Mutations in a nanobody modelled against the sulfur carrier protein ThiS

The target is the bacterial sulfur carrier protein ThiS.

Target sequence: MSSPERITVDVNGRPVEVPPGAPVPDVLHAAGIPADRKGIAVALDGAVVPRSQWAETQVDPGAVLEVVTATQGG

Starting nanobody, numbered sequentially along the chain: QVQLQESGGGLVQAGGSLRLSCKASGITIIDFILTWYRQAPGKERELVALILEDGEAFTVDSVKGRFTISRDNVQNTVYLEMNNLKPEDTAVYYCNALDVATNEQYWGQGTQVTVSS

Backbone model:
């Protein structure tokens, strides 16, 4: 009956709650960002995460995720 | 031995332009994500722009439309073209190379950019 553990991560300045060990795509989903969206890049705690590694990259409590959009003449 | 050498910084008036270069040796940048960061006095280092190994480029909102990142795999160099510079762009700019296969990172020593009003 106890609630599952939840951790808080920051996504572009907005707190989101995810299960411990959530991978980047799950964090994006929790923030309302489609993980299959083209033209985005992700940095975790100031370090860029290649898209090929998103599914294998897990967040810790208090992590800061920065989602950046491609902007060369948009 | 891996080295990233930034150059092209300096003093410029607001509204001016600079082009930063980061020349790599000891690695071939083609397999790396290349990133420019900056750190202003008293502030945390922040992401400015990145370019993926396939050439897709990204810039943060604060510099969108003013800064352009590019790469030249033949010259083993990444560039940051900075236009319409503002005093708030004053910082030390650092080049970073991330090996996508190993997650190993390399950092340059930084180049100072100072924008006077």
């Amino acid at each position: 009956m106890s609630s599952p553990e939840r951790i808080t991560v920051d996504v572009n300045g907005r707190p989101v709650e995810v299960p411990p060990g959530a991978p980047v795509p799950d964090v994006l989903h929790a923030a309302g960002i489609p993980a299959d969206r083209k033209g985005i890049a992700v940095a975790l705690d100031g370090a860029v995460v290649p898209r090929s590694q998103w599914a294998e990259t897990q967040v810790d409590p208090g992590a800061v995720l920065e989602v950046v959009t491609a902007t060369q003449g948009g | 031995q891996v080295q990233l050498q930034e150059s092209g910084g300096g003093l410029v008036q607001a509204g001016g332009s600079l082009r930063l270069s980061c020349k790599a040796s000891g690695i071939t940048i083609i397999d790396f994500i290349l990133t420019w960061y900056r750190q202003a006095p008293g502030k945390e280092r922040e992401l400015v722009a990145l370019i993926l190994e396939d050439g897709e480029a990204f810039t943060v909102d604060s510099v969108k439309g003013r800064f352009t990142i590019s790469r030249d795999n033949v010259q083993n160099t990444v560039y940051l073209e900075m236009n319409n510079l503002k005093p708030e762009d004053t910082a030390v700019y650092y080049c970073n190379a991330l090996d996508v296969a190993t997650n190993e990172q390399y950092w340059g020593q930084g180049t100072q950019v100072t924008v006077s009003s």

All structures and binding outcomes described here are computed predictions, and none has been measured.

1. The A57P variant is examined for binding to ThiS, and the predicted result is parity with the starting design. In CDR2, Ala57 only grazes target Ala70 and Thr71, whereas proline hydrogen-bonds to Thr71 through its backbone. Binder Thr35 also settles against target Val48. These added contacts bring no clear benefit, and the starting sequence remains the working design.

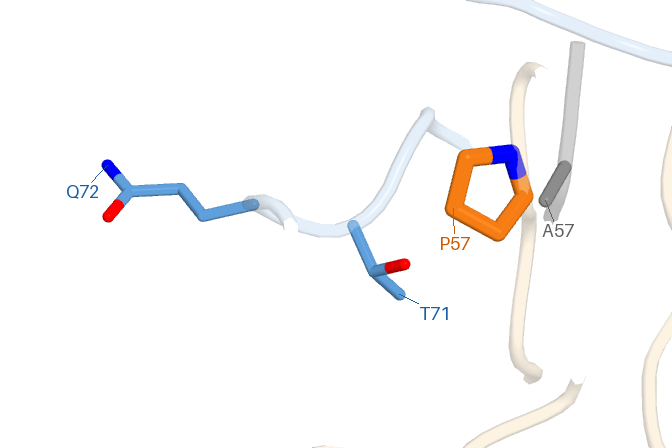
A57P beside target Thr71 and Gln72, with the old side chain in gray, the new one in orange and target residues in blue. These views use one predicted model apiece and draw its polar contacts as dashes; the discussion ignores those that don't recur across predictions.

2. With L50I+A57G+F58P+T59S in place, the binder is predicted to bind more loosely. The variant has no reliable bound position. These CDR2 mutations replace Leu50, which rests on target Ala41, and Phe58, which covers Gly39, Ile40, Ala41, Val68, Thr69 and Ala70. Removing that ring from a largely nonpolar surface is a plausible cause, although the mutations are not separated.

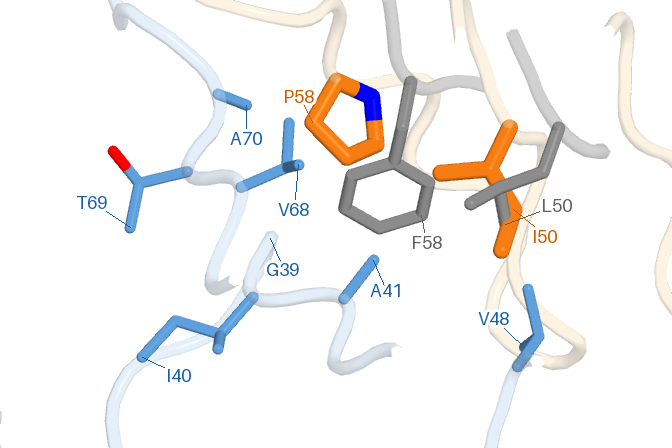
F58P and L50I with target Gly39 to Ala41, Val48 and Val68 to Ala70.

3. Relative to the working design, T35I+F58I+T59Y+L98G lowers predicted affinity. Again the placement on ThiS is uncertain. Thr35 and Thr59 have only marginal contacts to lose, but isoleucine removes the Phe58 ring and glycine removes the CDR3 side chain lying against target Pro50. Either loss of hydrophobic surface could contribute.

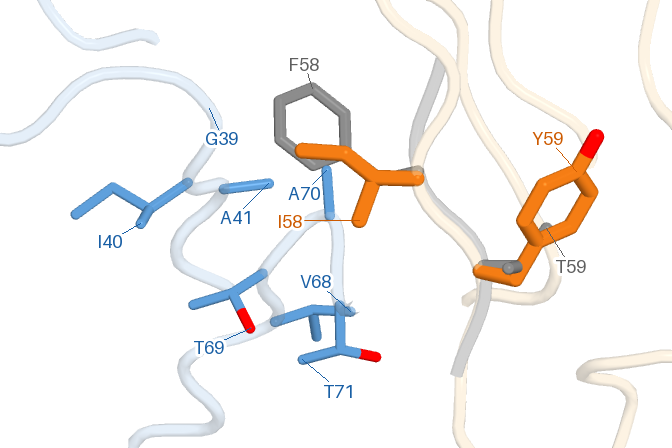
F58I and T59Y with target Gly39 to Ala41 and Val68 to Thr71.

4. For L50F+E53D+L98Q+A101W, the computed result is a gain over the working design. Where Leu50 reaches only target Ala41, the larger Phe50 also meets Val48 and Val68, a nonpolar group well suited to an aromatic ring. Gln98 trades the leucine's contact with target Pro50 for a hydrogen bond to the Val48 backbone, and framework Lys64 gains one to the backbone of target Thr69. Binder Asp53 and Trp101 make no lasting contact. Positions 50 and 98 are therefore the likelier contributors, though neither is isolated. This variant becomes the working design.

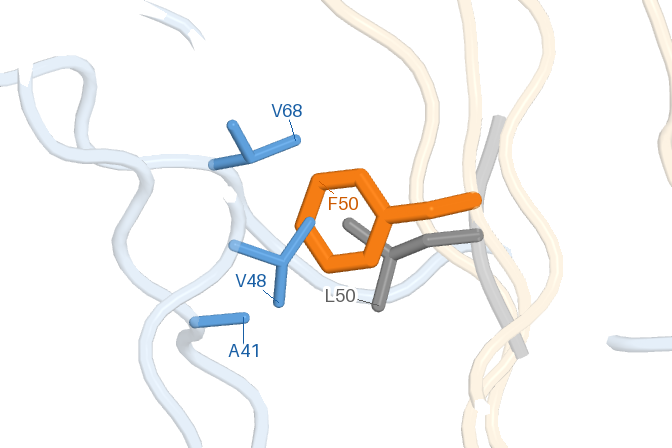
L50F with target Ala41, Val48 and Val68.

5. Once V100P is introduced, the binder is expected to hold ThiS more tightly. Val100 in CDR3 merely brushes Gln53, in a target helix, while the backbone of Pro100 hydrogen-bonds to it. Proline restricts backbone rotation and may hold the loop in a shape that presents its carbonyl to the glutamine. The mutation is carried forward.

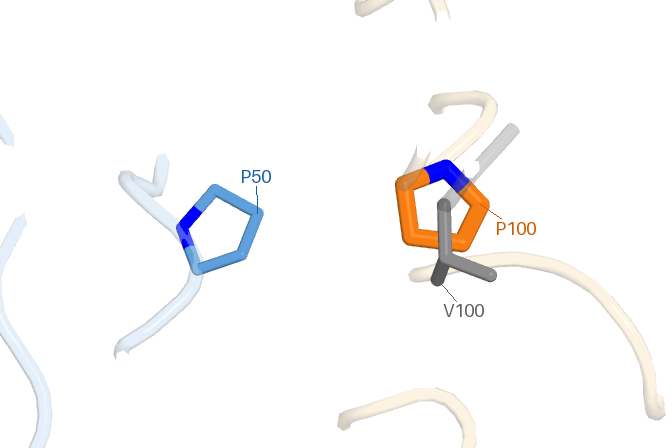
V100P near target Pro50.

6. Against this baseline, T28A+F32Y+L52E+W101R reduces predicted affinity. CDR1 positions 28 and 32 stay clear of ThiS before and after. Position 52 shifts its faint contact from target Val48 to Ala41, and position 101 still only skims target Gln53. Placing charged glutamate near nonpolar residues may be costly, but the contacts do not explain the loss.

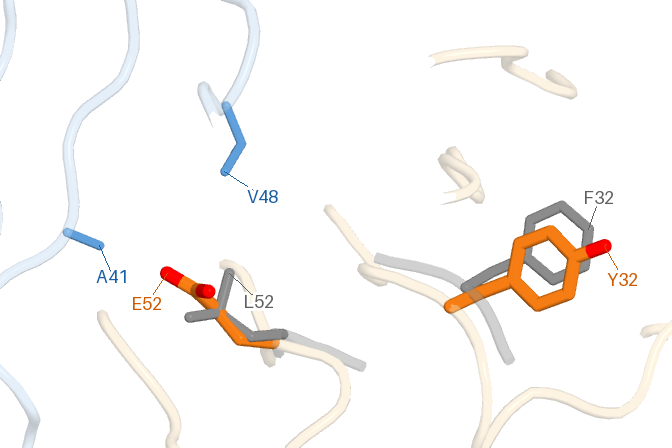
L52E and F32Y with target Ala41 and Val48.

7. Modelling of A57H+F58V indicates a large loss relative to the working design. No dependable binding arrangement emerges. In the working design, Ala57 now forms a backbone-to-backbone hydrogen bond with target Thr71, and Phe58 lies across Ile40, Ala41 and Val68 to Ala70. Valine is probably too short to cover that patch, and the bulkier histidine may also disturb the adjacent backbone pairing.

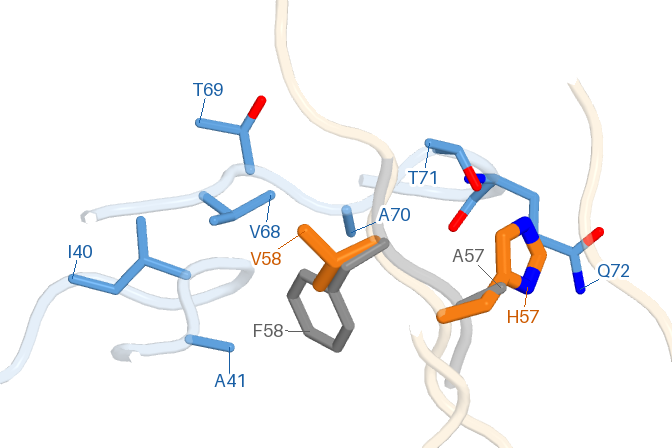
F58V and A57H laid onto the earlier design's pose, with target Ile40, Ala41 and Val68 to Gln72.

8. Carrying F50L+L52D+D53E+A57P, the nanobody is predicted to bind more weakly. Asp52 forms a salt bridge with target Arg51, Glu53 lies against target Pro50 and hydrogen-bonds to the Arg51 backbone, and binder Val60 reaches target Val68. However, Leu50 keeps only Ala41, giving up Val48 and Val68, and Pro57 lacks the hydrogen bonding to Thr71. The new polar contacts apparently do not make up for these losses.

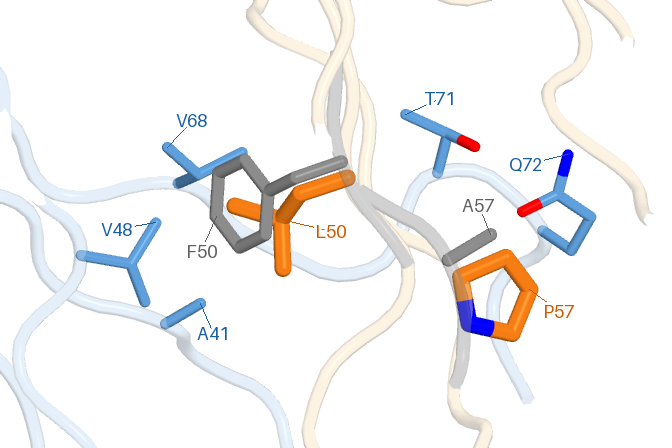
F50L and A57P with target Ala41, Val48, Val68, Thr71 and Gln72.

9. Compared with the working design, F50L+P100L sharply lowers predicted affinity. Leu50 again reaches only target Ala41, and Leu100 loses the backbone hydrogen bond to target Gln53. Gains appear elsewhere, between the binder's Leu47 backbone and target Glu66, Phe58 and target Gly39, and Val60 and target Val68, without rescuing the variant. The result fits useful roles for both Phe50 and Pro100 but does not apportion them.

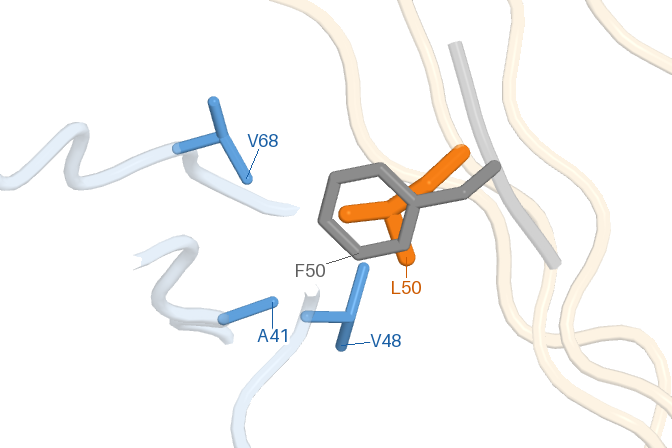
F50L with target Ala41, Val48 and Val68.

10. The I33T variant is assessed next, and the prediction is a large loss. Both isoleucine and threonine at this CDR1 position sit against target Val48, so the contact pattern alone does not account for the effect. Threonine is smaller and brings a hydroxyl group to a hydrophobic contact, which may mean poorer packing and a cost for shedding water.

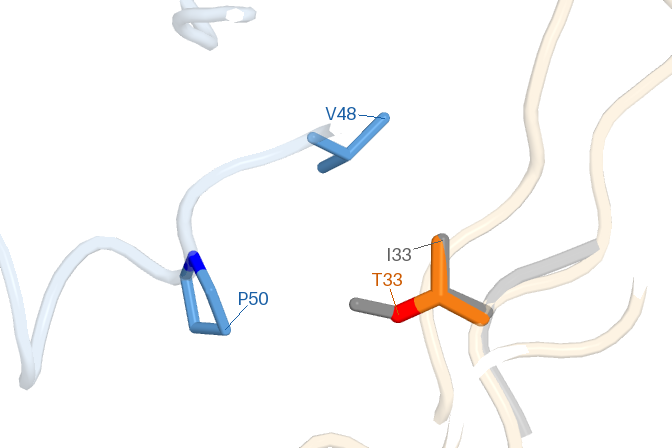
I33T with target Val48 and Pro50.

11. With A57P+F58L introduced, modelled binding is much looser. The nanobody finds no well-defined position on ThiS. Proline lacks the backbone NH of Ala57, limiting how it can pair with target Thr71, and leucine offers less surface than Phe58 to the patch around Ala41 and Val68. A57P alone is neutral in the starting design, which points toward position 58, although the background differs here.

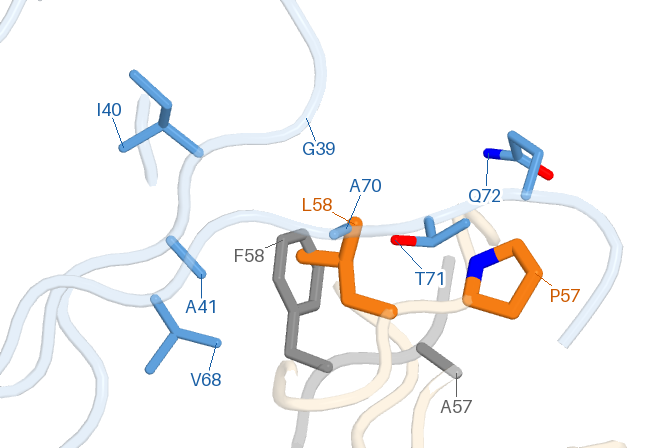
F58L and A57P with target Gly39 to Ala41, Val68 and Ala70 to Gln72.

12. Taking the working design as the baseline, I30S+Q105M raises predicted affinity. Gln105 in CDR3 scarcely reaches target Ala47, whereas the flexible, nonpolar methionine rests against its methyl group. Position 30 makes no persistent contact as either residue, and binder Thr59 loses its packing against target Thr71. Met105 is the more evident explanation, but an indirect effect of Ser30 cannot be excluded. Both mutations enter the working design.

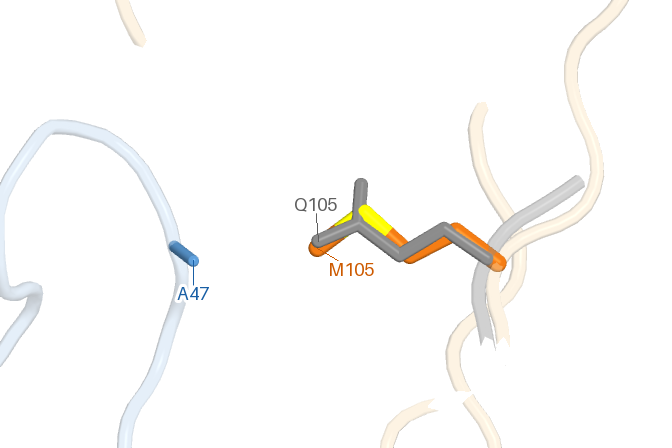
Q105M with target Ala47.

13. For F58L alone, the computed outcome is a large loss relative to the working design. Leucine retains target Ala41, Val68, Thr69 and Ala70 but no longer reaches Ile40. The backbone hydrogen bond between binder Ala57 and target Thr71 also disappears, while binder Leu52 gains contact with Ala41. Hydrophobicity alone thus seems insufficient at position 58, where a broad, flat ring may both cover the patch and align the neighbouring backbone.

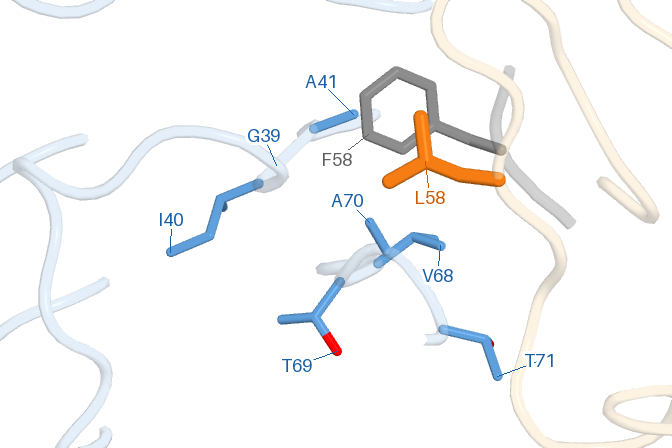
F58L with target Gly39 to Ala41 and Val68 to Thr71.

14. Once F58Y is made, the binder is predicted to bind about as before. Tyrosine covers the same target residues as phenylalanine, namely Ile40, Ala41, Val68, Thr69 and Ala70. The ring appears to be the important feature, with the hydroxyl tolerated but adding no evident benefit. The working design keeps Phe58.

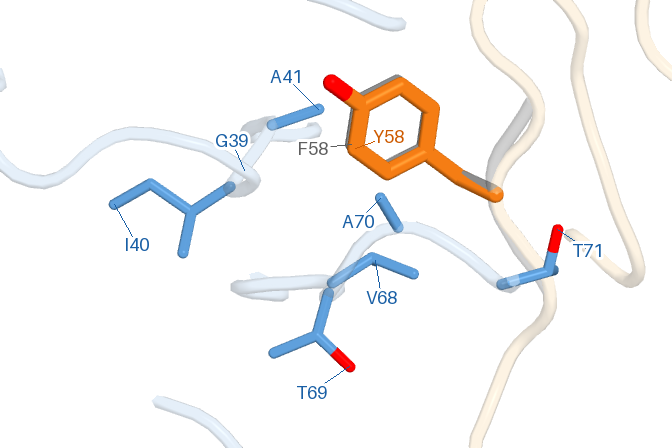
F58Y with target Gly39 to Ala41 and Val68 to Thr71.

15. Set against the working design, F50Q+F58M+T59L+Q98F greatly reduces expected affinity. The model cannot place this variant with any certainty. Both CDR2 rings that meet target Ala41 and Val68 are removed, one in favor of a polar amide. Phe98 also cannot make the glutamine's side-chain hydrogen bond to the target Val48 backbone. Any of these changes could be responsible.

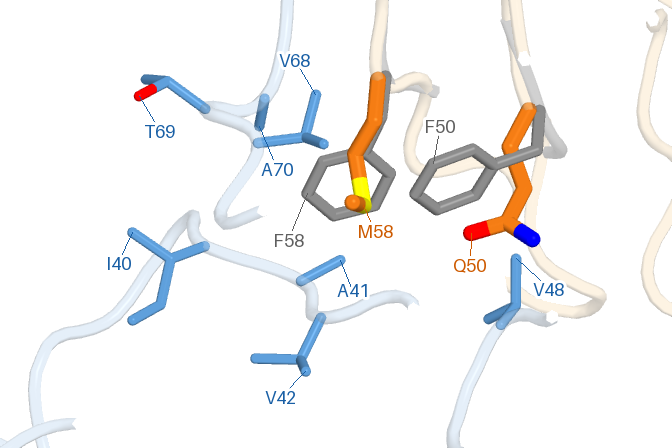
F58M and F50Q laid onto the earlier design's pose, with target Ile40 to Val42, Val48 and Val68 to Ala70.

16. Binding is examined for Q98E, and the predicted result is a large loss. No convincing complex forms, despite the nearly identical side-chain shape. The Gln98 amide can donate a hydrogen bond to the backbone of target Val48, whereas charged glutamate can only accept one. Because the starting design docks with leucine here, the missing bond is probably not the whole cause, and burying an unpaired negative charge may matter more.

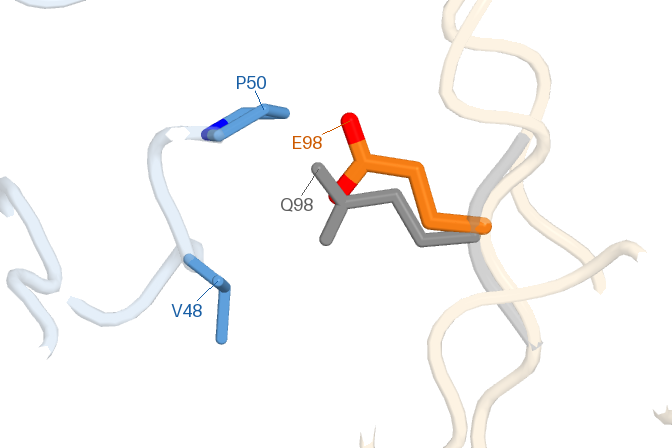
Q98E laid onto the earlier design's pose, with target Val48 and Pro50.

17. With T35S+F58A+P100T+N103Y in place, the binder is expected to bind far more loosely. Its position on ThiS is unresolved. Alanine strips away nearly all of the Phe58 side chain, and both CDR3 residues that hydrogen-bond to target Gln53, Pro100 and Asn103, are replaced. Separate parts of the interface are thus altered together, and their shares of the loss are unknown.

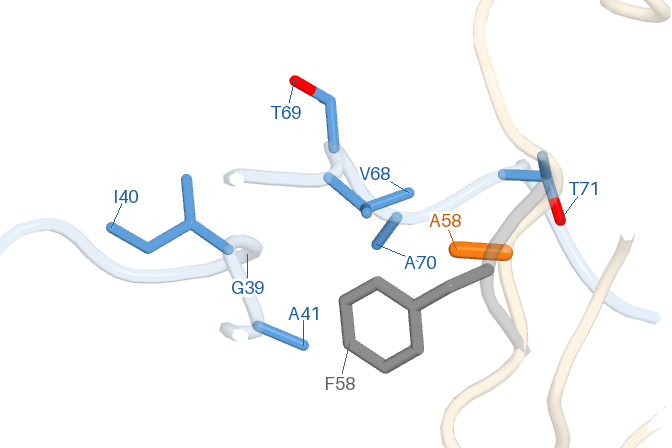
F58A laid onto the earlier design's pose, with target Gly39 to Ala41 and Val68 to Thr71.

18. Relative to the working design, I33M+F50L+L52V+F58I strongly lowers predicted affinity. Contacts remain plentiful: Met33 adds target Pro50, Ile58 covers the phenylalanine's patch plus Gly39, and binder Glu56, Val60 and Lys64 find new partners. However, Leu50 loses target Val68, framework Tyr37 no longer lies against Gly46, Glu56 leaves Ala70, and the Ala57 backbone bond to Thr71 breaks. Aliphatic side chains can apparently touch much the same residues as the rings without reproducing their fit, although no mutation is isolated here.

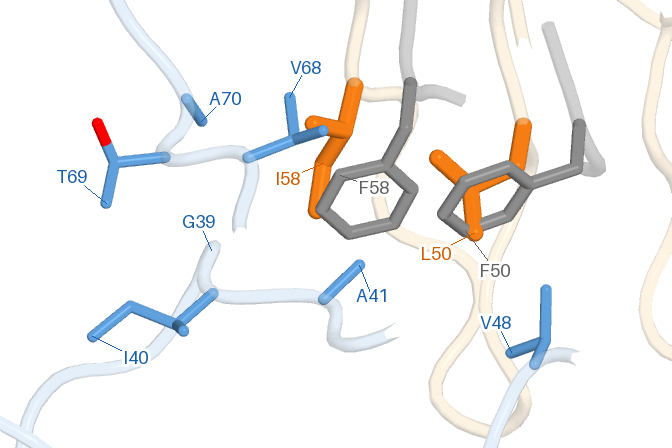
F58I and F50L with target Gly39 to Ala41, Val48 and Val68 to Ala70.

19. For F58I+P100I+N103D+M105N, the prediction is a large loss relative to the working design. The variant lacks a trustworthy docked position. Besides removing the Phe58 ring, it replaces Pro100 and Asn103, the partners of target Gln53, and puts a shorter, polar asparagine where Met105 meets target Ala47. Several of these changes plausibly contribute.

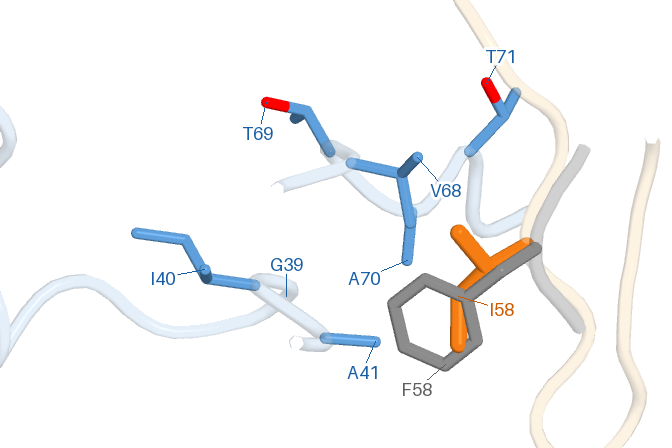
F58I with target Gly39 to Ala41 and Val68 to Thr71.

The best design overall is variant 12, which carries I30S+L50F+E53D+L98Q+V100P+A101W+Q105M. It is predicted to bind far better than the starting nanobody, and its interface is modelled with confidence.

Final sequence: QVQLQESGGGLVQAGGSLRLSCKASGITISDFILTWYRQAPGKERELVAFILDDGEAFTVDSVKGRFTISRDNVQNTVYLEMNNLKPEDTAVYYCNAQDPWTNEMYWGQGTQVTVSS

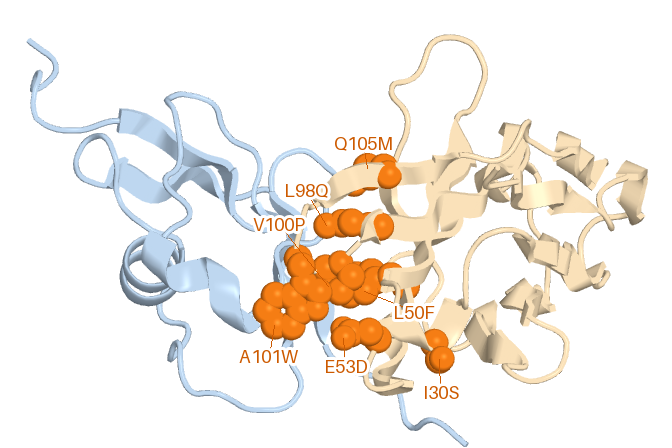
The final complex, with ThiS in pale blue, the nanobody in pale orange and side chains that differ from the start as orange spheres.

The predictions favor a binder that covers the nonpolar strand surface of ThiS around Ile40, Ala41 and Val68 with aromatic rings. Binder position 58 accepts phenylalanine or tyrosine, and every variant with a nonaromatic residue there fares worse. Phenylalanine is also favored at binder position 50, where it spans target Ala41, Val48 and Val68, although that evidence comes from combined mutations. Hydrophobic side chains suit the adjoining target loop, with Ile33 against Val48 and, less certainly, Met105 against Ala47.

Around this core, the modelled interface relies on hydrogen bonds, mostly to the target backbone: binder Tyr37 to Gly46, Gln98 to Val48, Lys64 to Thr69 and the Ala57 backbone to Thr71. Target Gln53 is engaged by Asn103 and by the backbone of Pro100, which is preferred over valine. The predictions argue against losing the CDR2 rings, placing a small polar residue at position 33 or introducing a negative charge at position 98. They also argue against trading core packing for additional peripheral contacts, even when these include a salt bridge.